Tuning an antibody Fv against a putative Se/S carrier protein from Mahella

The target is a putative Se/S carrier protein-like domain-containing protein from Mahella, and the sequence here may cover just one domain. The site is a mostly helical surface with a few adjoining loop residues.

Target sequence: MMDRVVVVRSRQQAFALENYLFSRGIKAAIASTPVGLGKGCSLSLWFYAKDTSLVASAIKALGIEIIGIYQKDNLNRWFKVSY

Starting antibody Fv: VH: EVKLEESGGGLVQPGGSMKLSCAASGFEFESNWFDWVRQSPEKGLEWVAEIGEGGSDSAIHYAESVKGRFTVSRDDSKSSVYLQMNSLRAEDTGIYYCSGHESEYWGQGTLVTVSA VL: QVVLTQSPGIMSASPGEKVTITCSASSSVVVVYWFQQKPGTSPKLWIYSARNLASGVPARFRGSGSGTSYSLTISRMEAEDAATYYCQQMYKLPVTFGGGTKLEIK

Predicted complex (target, then binder):
Amino acid sequence: MMDRVVVVRSRQQAFALENYLFSRGIKAAIASTPVGLGKGCSLSLWFYAKDTSLVASAIKALGIEIIGIYQKDNLNRWFKVSY
Amino acid sequence: EVKLEESGGGLVQPGGSMKLSCAASGFEFESNWFDWVRQSPEKGLEWVAEIGEGGSDSAIHYAESVKGRFTVSRDDSKSSVYLQMNSLRAEDTGIYYCSGHESEYWGQGTLVTVSA
Amino acid sequence: QVVLTQSPGIMSASPGEKVTITCSASSSVVVVYWFQQKPGTSPKLWIYSARNLASGVPARFRGSGSGTSYSLTISRMEAEDAATYYCQQMYKLPVTFGGGTKLEIK
Repeated sequence: MMDRVVVVRSRQQAFALENYLFSRGIKAAIASTPVGLGKGCSLSLWFYAKDTSLVASAIKALGIEIIGIYQKDNLNRWFKVSY
Repeated sequence: EVKLEESGGGLVQPGGSMKLSCAASGFEFESNWFDWVRQSPEKGLEWVAEIGEGGSDSAIHYAESVKGRFTVSRDDSKSSVYLQMNSLRAEDTGIYYCSGHESEYWGQGTLVTVSA
Repeated sequence: QVVLTQSPGIMSASPGEKVTITCSASSSVVVVYWFQQKPGTSPKLWIYSARNLASGVPARFRGSGSGTSYSLTISRMEAEDAATYYCQQMYKLPVTFGGGTKLEIK
């Protein structure tokens, strides 16, 4: 399952990231921001942890200022990860 | 100081092979994406390939004109990126640049000439 | 693929003139990057993410635009600005470049 999320500041940012990743054959999905991470847009970009380098590259390439990247711990709580 | 330095260019006949190298220093190599870009008078600047962290299949992409003939790779222990070029054609002639860190850094380029 | 069309292909400007060159994309691309190239040298990143000046780029340069329409502006032309300028998009593969605008000093 997709276990990492980019919390963005707008829907346009999430769609831009998704399209950039889609062009490169990377699976990502736009879905509701996890409860407790609602500092930004109600939609976030969900992705697999293995693709974090490409997602980080997308954020830099498109000049997007995000809230953060988060991952679930083994207690199903979300924590911020460095990228 | 950041450096990218290409090498391996030269004269080659159509159908031949050549391997280009790009040595990087002055920044964290492992976390960076790299591109090969070529330039010719006829086509201008033309993207050739990209390679991301770890060099996985999902981090490697090619221009359609070189797909199946060129292979990009990286060796993190040598801070180097490579471009293996096979089945070379006259239209592959140009100056080949290595670029990294979202196009911030470019090497000086290495000339590849494919001529009978 | 996304085609980037630069205009004009070549132009001249006197010192102190305002210069504007454009980059038109065949479909929406979020941002473009701009490169400056002088004869015998590699391209240099000049403007990234449509509007941010790269390190060491003089403040007389400005990038603007969105969607399919982008521009690079020099508020006051200087002799050192004579070069070829390229735009690039990487939003959709393949990564593509414009054909370049050669800017000459009068």

Every structure and outcome below is a computed prediction, not a laboratory measurement. Numbering runs sequentially along each chain. Binder residues carry VH or VL, and residues without a chain label belong to the target. Each round makes one or two swaps in the best design so far, called the reference, and is judged against it.

At the start, VH Glu50, VH His61, VL Met90 and VL Leu93 gather around the target's Arg24, while VL Tyr91 lies against the stretch from Ala16 to Tyr20. Along another stretch, the VH loops reach from Ser53 to Ala61, and VL CDR1 meets Ala61 and Leu62.

Round 1 pairs VH S58H with VL Y91Q, and the calculation strongly disfavors the result. VH Ser58, in CDR2, only grazes the target, whereas VL Tyr91, in CDR3, rests against Ala16, Asn19, Tyr20 and Leu62 and hydrogen-bonds to Asn19. The variant cannot be placed reliably. Losing the ring's broad surface is a plausible cause, though the histidine may contribute.

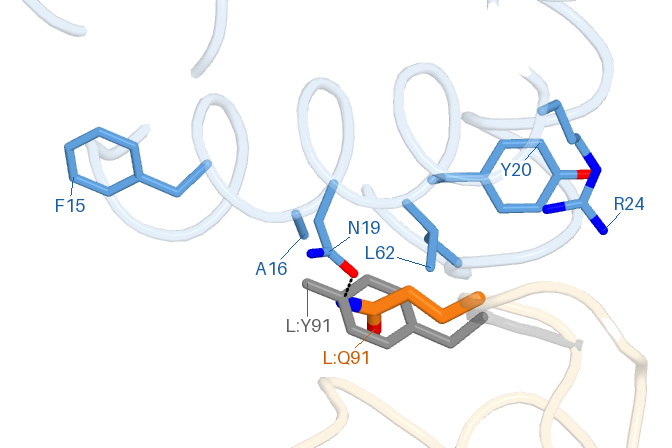
VL Y91Q near Ala16, Asn19, Tyr20 and Leu62, with the old side chain gray, the new one orange and target residues blue. Only one of the repeated predictions is pictured each time, with dashes for its possible hydrogen bonds; the text goes by what most predictions agree on, which may be fewer bonds.

Round 2 tries VH E53N with VL V31L, and predicted affinity decreases sharply. In the reference, VH Glu53 of CDR2 hydrogen-bonds to Ser53, and VL Val31 of CDR1 touches Leu62. Asparagine has less reach and leucine needs more room, but without a dependable model of the complex neither can be singled out.

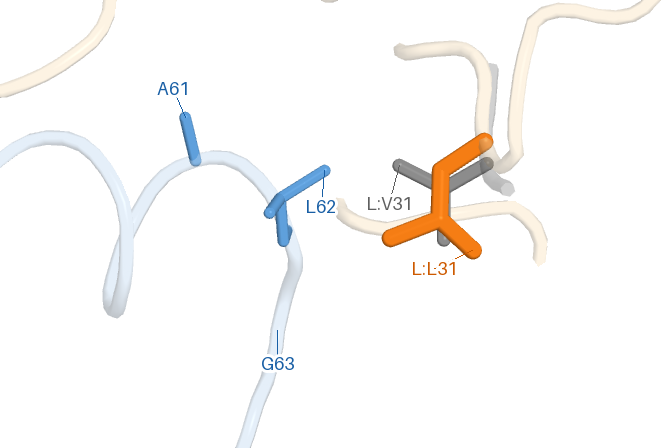
VL V31L beside the target's Ala61, Leu62 and Gly63.

In round 3, VL Y33L alone is predicted to be very harmful. This CDR1 tyrosine hydrogen-bonds to the backbone of Ala61, while leucine, shorter and lacking a hydroxyl, keeps no lasting contact. New contacts from VH Glu102 to Ser57 and from the VL Tyr91 backbone to Arg24 do not compensate, suggesting that tyrosine's reach and polar tip matter.

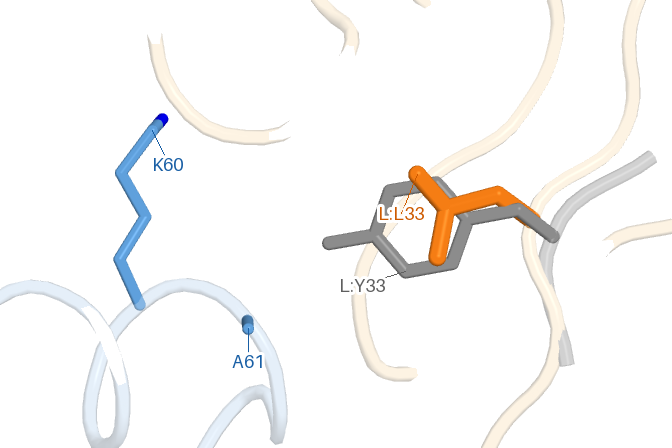
VL Y33L with the target's Lys60 and Ala61.

Round 4 combines VH W33S and VH E50W, giving a design predicted to bind far more weakly. VH Trp33, in CDR1, lies against Leu54 and Ser57, and VH Glu50, in CDR2, forms a salt bridge with Arg24. No trustworthy pose emerges. Tryptophan cannot balance arginine's charge and serine offers little packing surface, so either swap could be responsible.

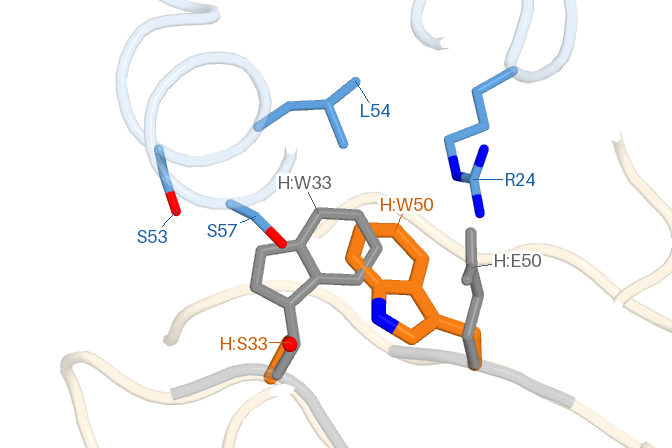
VH W33S and VH E50W laid onto the earlier design's pose, near Arg24, Ser53, Leu54 and Ser57.

Round 5 makes the single swap VL Y91L, which is predicted to be harmless but brings no gain, so it is not kept. Leucine gives up the Ala16 contact and the hydrogen bond to Asn19, yet still nestles against Asn19, Tyr20 and Leu62, and its backbone bonds to Arg24. Hydrophobic coverage seems to matter more here than the hydroxyl.

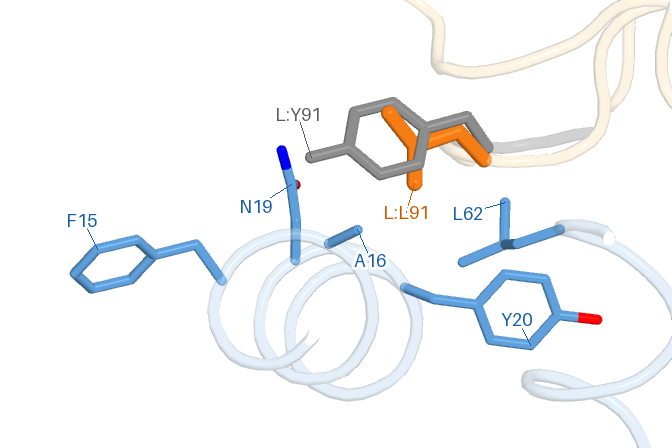
VL Y91L among the target's Phe15, Ala16, Asn19, Tyr20 and Leu62.

With VL Y91T in round 6, predicted affinity decreases steeply, and the binder finds no convincing position. Threonine is small, polar and branched close to the backbone, so it probably cannot span the surface from Tyr20 to Leu62 as tyrosine and leucine do.

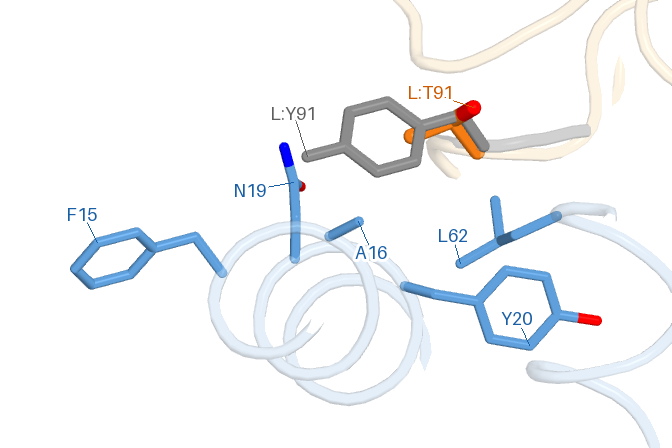
VL Y91T facing the target's Ala16, Asn19, Tyr20 and Leu62.

Round 7, VL Y33M plus VL Y91A, is heavily disfavored by the calculation. The swaps remove both the hydroxyl that can reach the Ala61 backbone and the ring covering Tyr20 and Leu62. The new contacts are uncertain, but the result agrees with rounds 3 and 6.

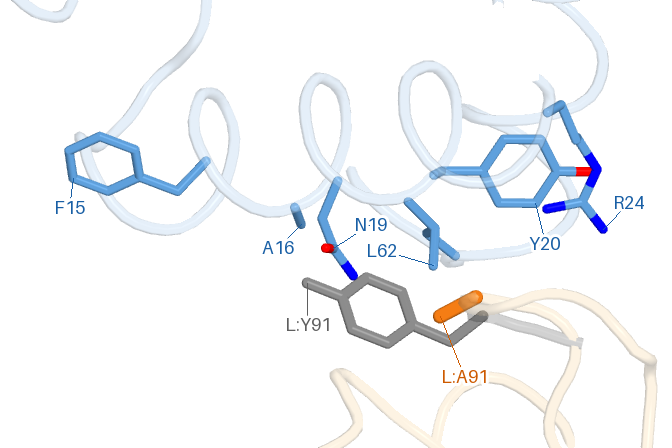
VL Y91A with the target's Asn19, Tyr20, Arg24 and Leu62.

Round 8 introduces VH E102Y and VL Y33D, and the pair is predicted to be very harmful. VH Glu102, in CDR3, leans on Lys60 and Ala61, and no reliable pose shows what tyrosine does there. Aspartate is probably a poor substitute for VL Tyr33, being short and unable to donate a side-chain hydrogen bond, although its share of the loss is unknown.

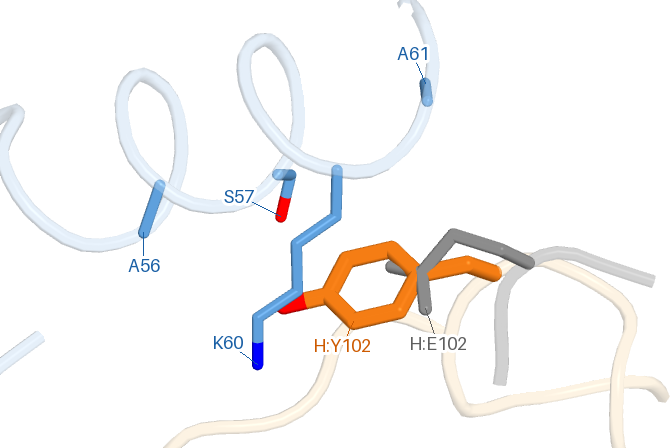
VH E102Y near the target's Ala56, Ser57, Lys60 and Ala61.

Round 9 tests VH W33L, which is predicted to bind more tightly and becomes the reference. Leucine keeps the contact with Leu54 and lets go of Ser57. Meanwhile VH CDR3 engages further: VH His101 meets Lys60, VH Glu102 meets Ser57, and VH Glu104 forms a salt bridge with Lys60. The smaller hydrophobic side chain may let that loop settle against the helix.

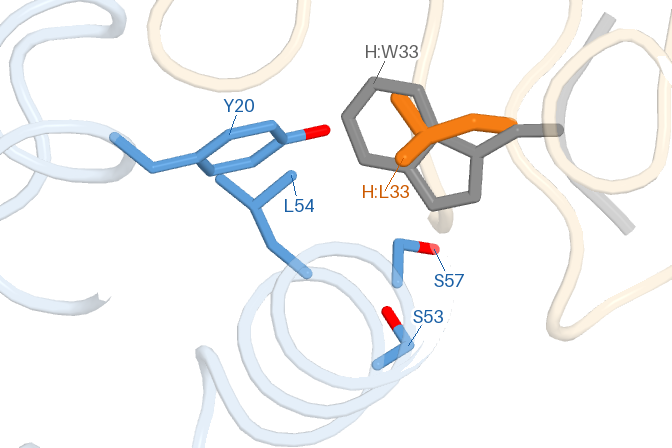
VH W33L with the target's Tyr20, Ser53, Leu54 and Ser57.

In round 10, VH G55S and VH E102V together are favored by the calculation, and both are carried forward. VH position 55, in CDR2, has no persistent contact before or after. VH Val102 loses the hydrogen bond that glutamate makes to Ser57 but still sits against Ser57, Lys60 and Ala61. A compact nonpolar group may suit the alanine methyl and the lysine's hydrocarbon stem, though an indirect effect of the serine cannot be excluded.

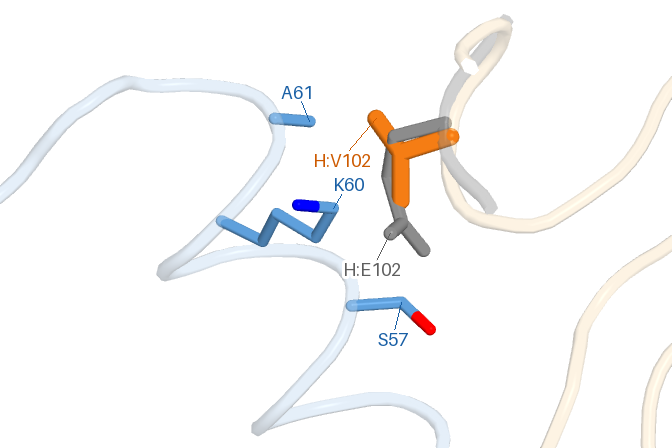
VH E102V beside the target's Ser57, Lys60 and Ala61.

Round 11 brings VH H101E and VL L93T, and predicted affinity decreases. In the reference, VH His101 touches Lys60, while VL Leu93 of CDR3 lies along Arg24 and makes a backbone hydrogen bond to Ser23. The variant docks differently, with VH Glu101 bonding to the target's Ser32 and VL Thr93 touching Arg11. These contacts reflect a relocated binder and do not reveal which swap moves it.

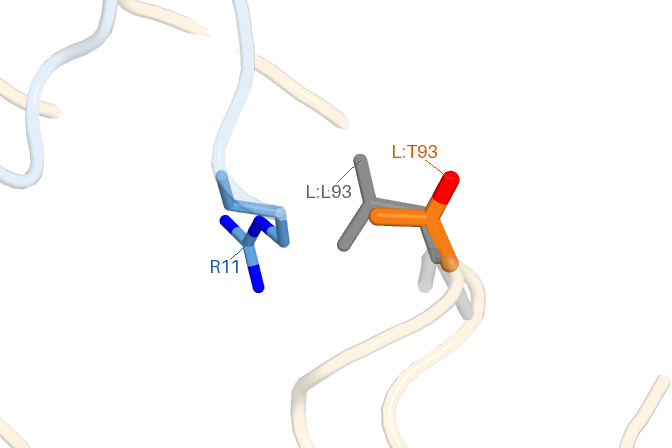
VL L93T near the target's Arg11, with the old binder laid onto the new pose.

Round 12 pairs VH S31R with VH E50N and is predicted to bind much more weakly. VH Ser31, in CDR1, merely brushes Ser53, whereas VH Glu50 pairs with Arg24. The variant has no well-defined pose. Neutral asparagine cannot keep the salt bridge, a likely cost, but the bulky arginine could also interfere.

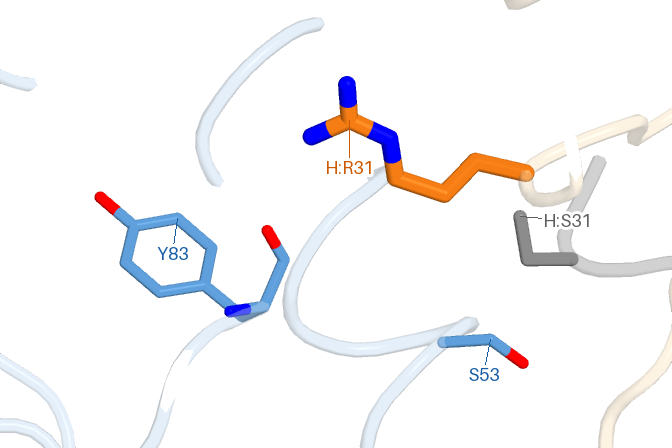
VH S31R laid onto the earlier design's pose, with the target's Ser53 and Tyr83.

The calculation strongly disfavors round 13's swaps, VH H101F and VL V31F. The original residues touch Lys60 and Leu62 respectively, and the replacements cannot be located with confidence. Phenylalanine lacks histidine's polar atoms and is much larger than valine, so either lost polarity or crowding is possible.

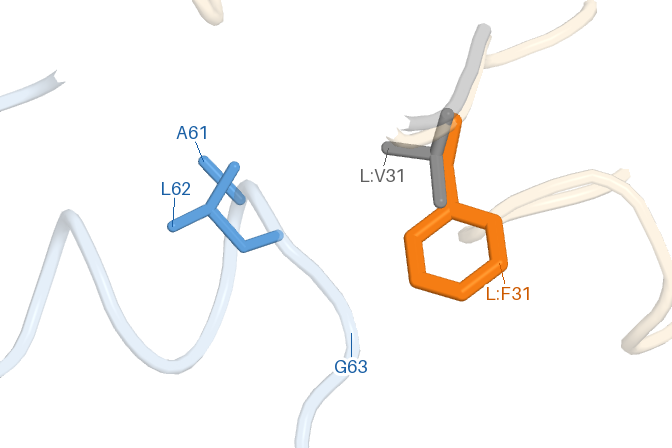
VL V31F next to the target's Ala61, Leu62 and Gly63.

Round 14 makes VH E53P and VL M90L, a combination predicted to be helpful that becomes the new reference. Proline gives up the hydrogen bond to Ser53 but touches both Ser53 and Leu54. Leucine, in VL CDR3, preserves methionine's backbone bond to Arg24 and its contact with Ala61. Elsewhere, VH His101 gains a hydrogen bond to Lys60 and the VL Tyr91 backbone gains one to Arg24, while VL Tyr33 loses one it has picked up with the Lys60 backbone. Less flexible nonpolar residues may fit more snugly, but the credit belongs to the pair.

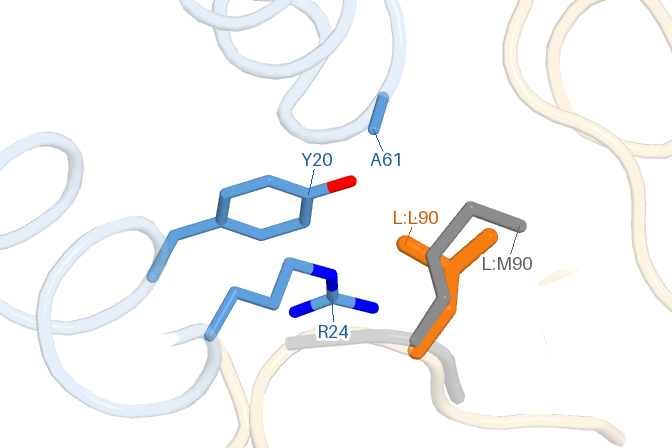
VL M90L among the target's Tyr20, Arg24 and Ala61.

Round 15, VH S31D with VL Y33R, is predicted to bind more weakly. Aspartate adds a hydrogen bond to Ser53, but arginine loses tyrosine's hold on Ala61 and finds no stable partner. VH His101 switches from Lys60 to Tyr20, and VH Leu33 regains a lapsed contact with Leu54. The VH Glu104 salt bridge and the VL Tyr91 backbone bond disappear. Losing VL Tyr33 probably hurts again, and a positive charge near Lys60 may add to the cost.

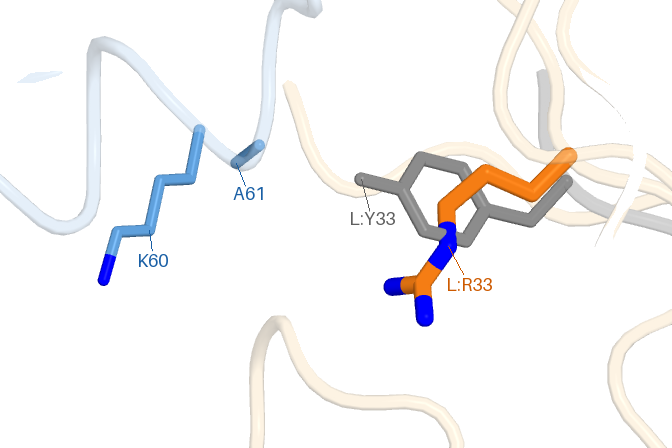
VL Y33R near the target's Lys60 and Ala61.

In round 16, VH S31T leaves predicted affinity about unchanged, and the reference stands. Serine skims Ser53 and Ser57, and threonine skims only Ser53. A conservative swap at the rim apparently has little to alter.

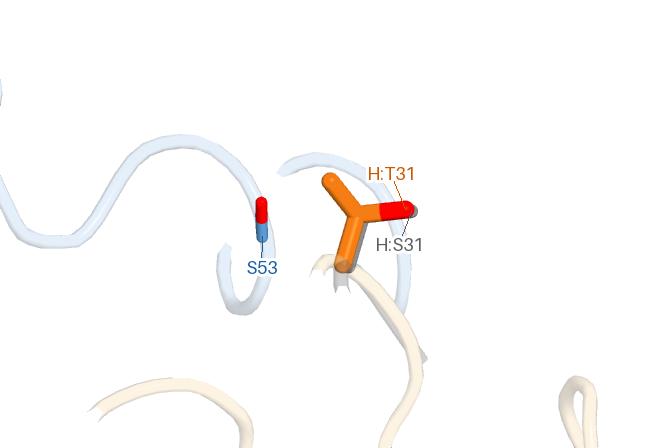
VH S31T beside the target's Ser53.

Round 17 combines VH E50P and VL L90V and is predicted to be very harmful. Proline loses the Arg24 salt bridge, the framework residue VH His61 also releases Arg24, and VH Pro53 leaves Ser53. Valine keeps the backbone bond to Arg24 but touches Tyr20 instead of Ala61. Added contacts from VH Leu33 to Leu54, VL Ser49 to the Lys60 backbone and VL Leu93 to Ser23 do not make up the difference. Disruption around Arg24 is the likeliest explanation, though neither swap is tested alone.

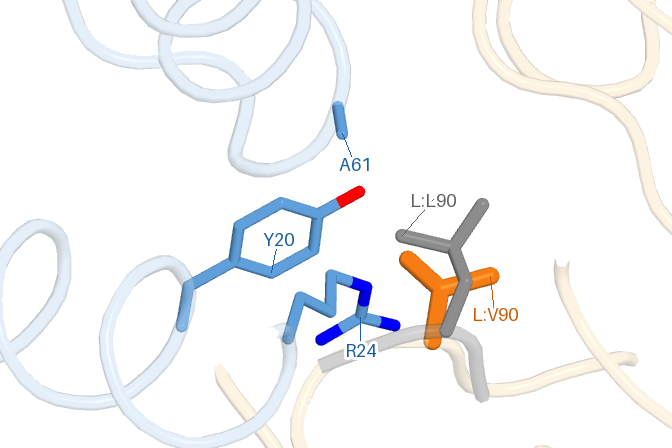
VL L90V with the target's Tyr20, Arg24 and Ala61.

Round 18 tries VL S49L, which the calculation finds neutral, so serine stays. That CDR2 serine only skirts Lys60 through Gly63, whereas leucine rests on Leu62 and Gly63. However, VL Val31 loses Leu62 and VH His101 loses its hydrogen bond to Lys60, so gains and losses may cancel.

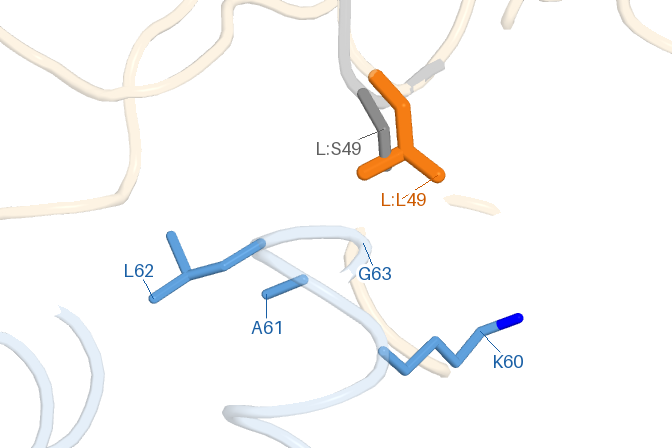
VL S49L alongside the target's Lys60, Ala61, Leu62 and Gly63.

The best design overall comes from round 14 and carries VH W33L, E53P, G55S and E102V with VL M90L. It is predicted to bind far more tightly than the start, with a confidently modelled interface.

Final sequence: VH: EVKLEESGGGLVQPGGSMKLSCAASGFEFESNLFDWVRQSPEKGLEWVAEIGPGSSDSAIHYAESVKGRFTVSRDDSKSSVYLQMNSLRAEDTGIYYCSGHVSEYWGQGTLVTVSA VL: QVVLTQSPGIMSASPGEKVTITCSASSSVVVVYWFQQKPGTSPKLWIYSARNLASGVPARFRGSGSGTSYSLTISRMEAEDAATYYCQQLYKLPVTFGGGTKLEIK

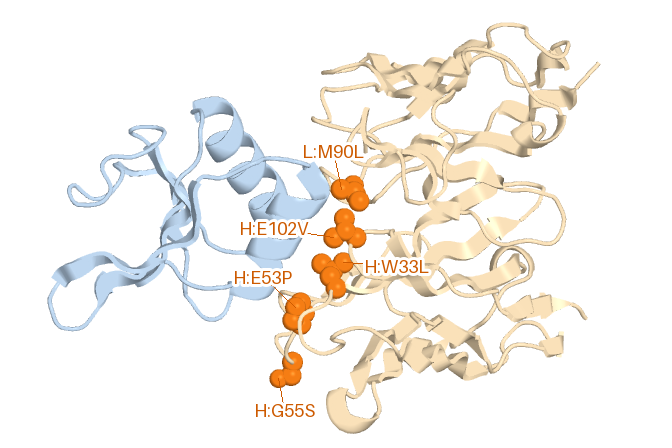
The whole final complex, with the target pale blue, the binder pale orange and side chains that differ from the start as orange spheres.

The predictions favor a binder that surrounds Arg24, with an acid at VH 50, histidine at VH 61, leucine at VL 93 and backbone hydrogen bonds from VL CDR3. They favor tyrosine at VL 33 to reach the Ala61 backbone, and a sizeable hydrophobic side chain, tyrosine or leucine, at VL 91 over Tyr20 and Leu62. In the best model, valines at VL 30 and 31 also meet Leu62, and Lys60 has polar partners in VH His101 and VH Glu104.

Along Ser53 to Ala61, the favored designs use compact nonpolar residues: leucine at VH 33, the only gain isolated by a single swap, then proline at VH 53, valine at VH 102 and leucine at VL 90. The rim swaps tried alone at VH 31 and VL 49 make little difference. The calculations argue most directly against replacing VL Tyr33 or putting a small polar residue at VL 91. From paired swaps only, they also caution against removing the charge at VH 50, replacing VH His101 or enlarging VL Val31.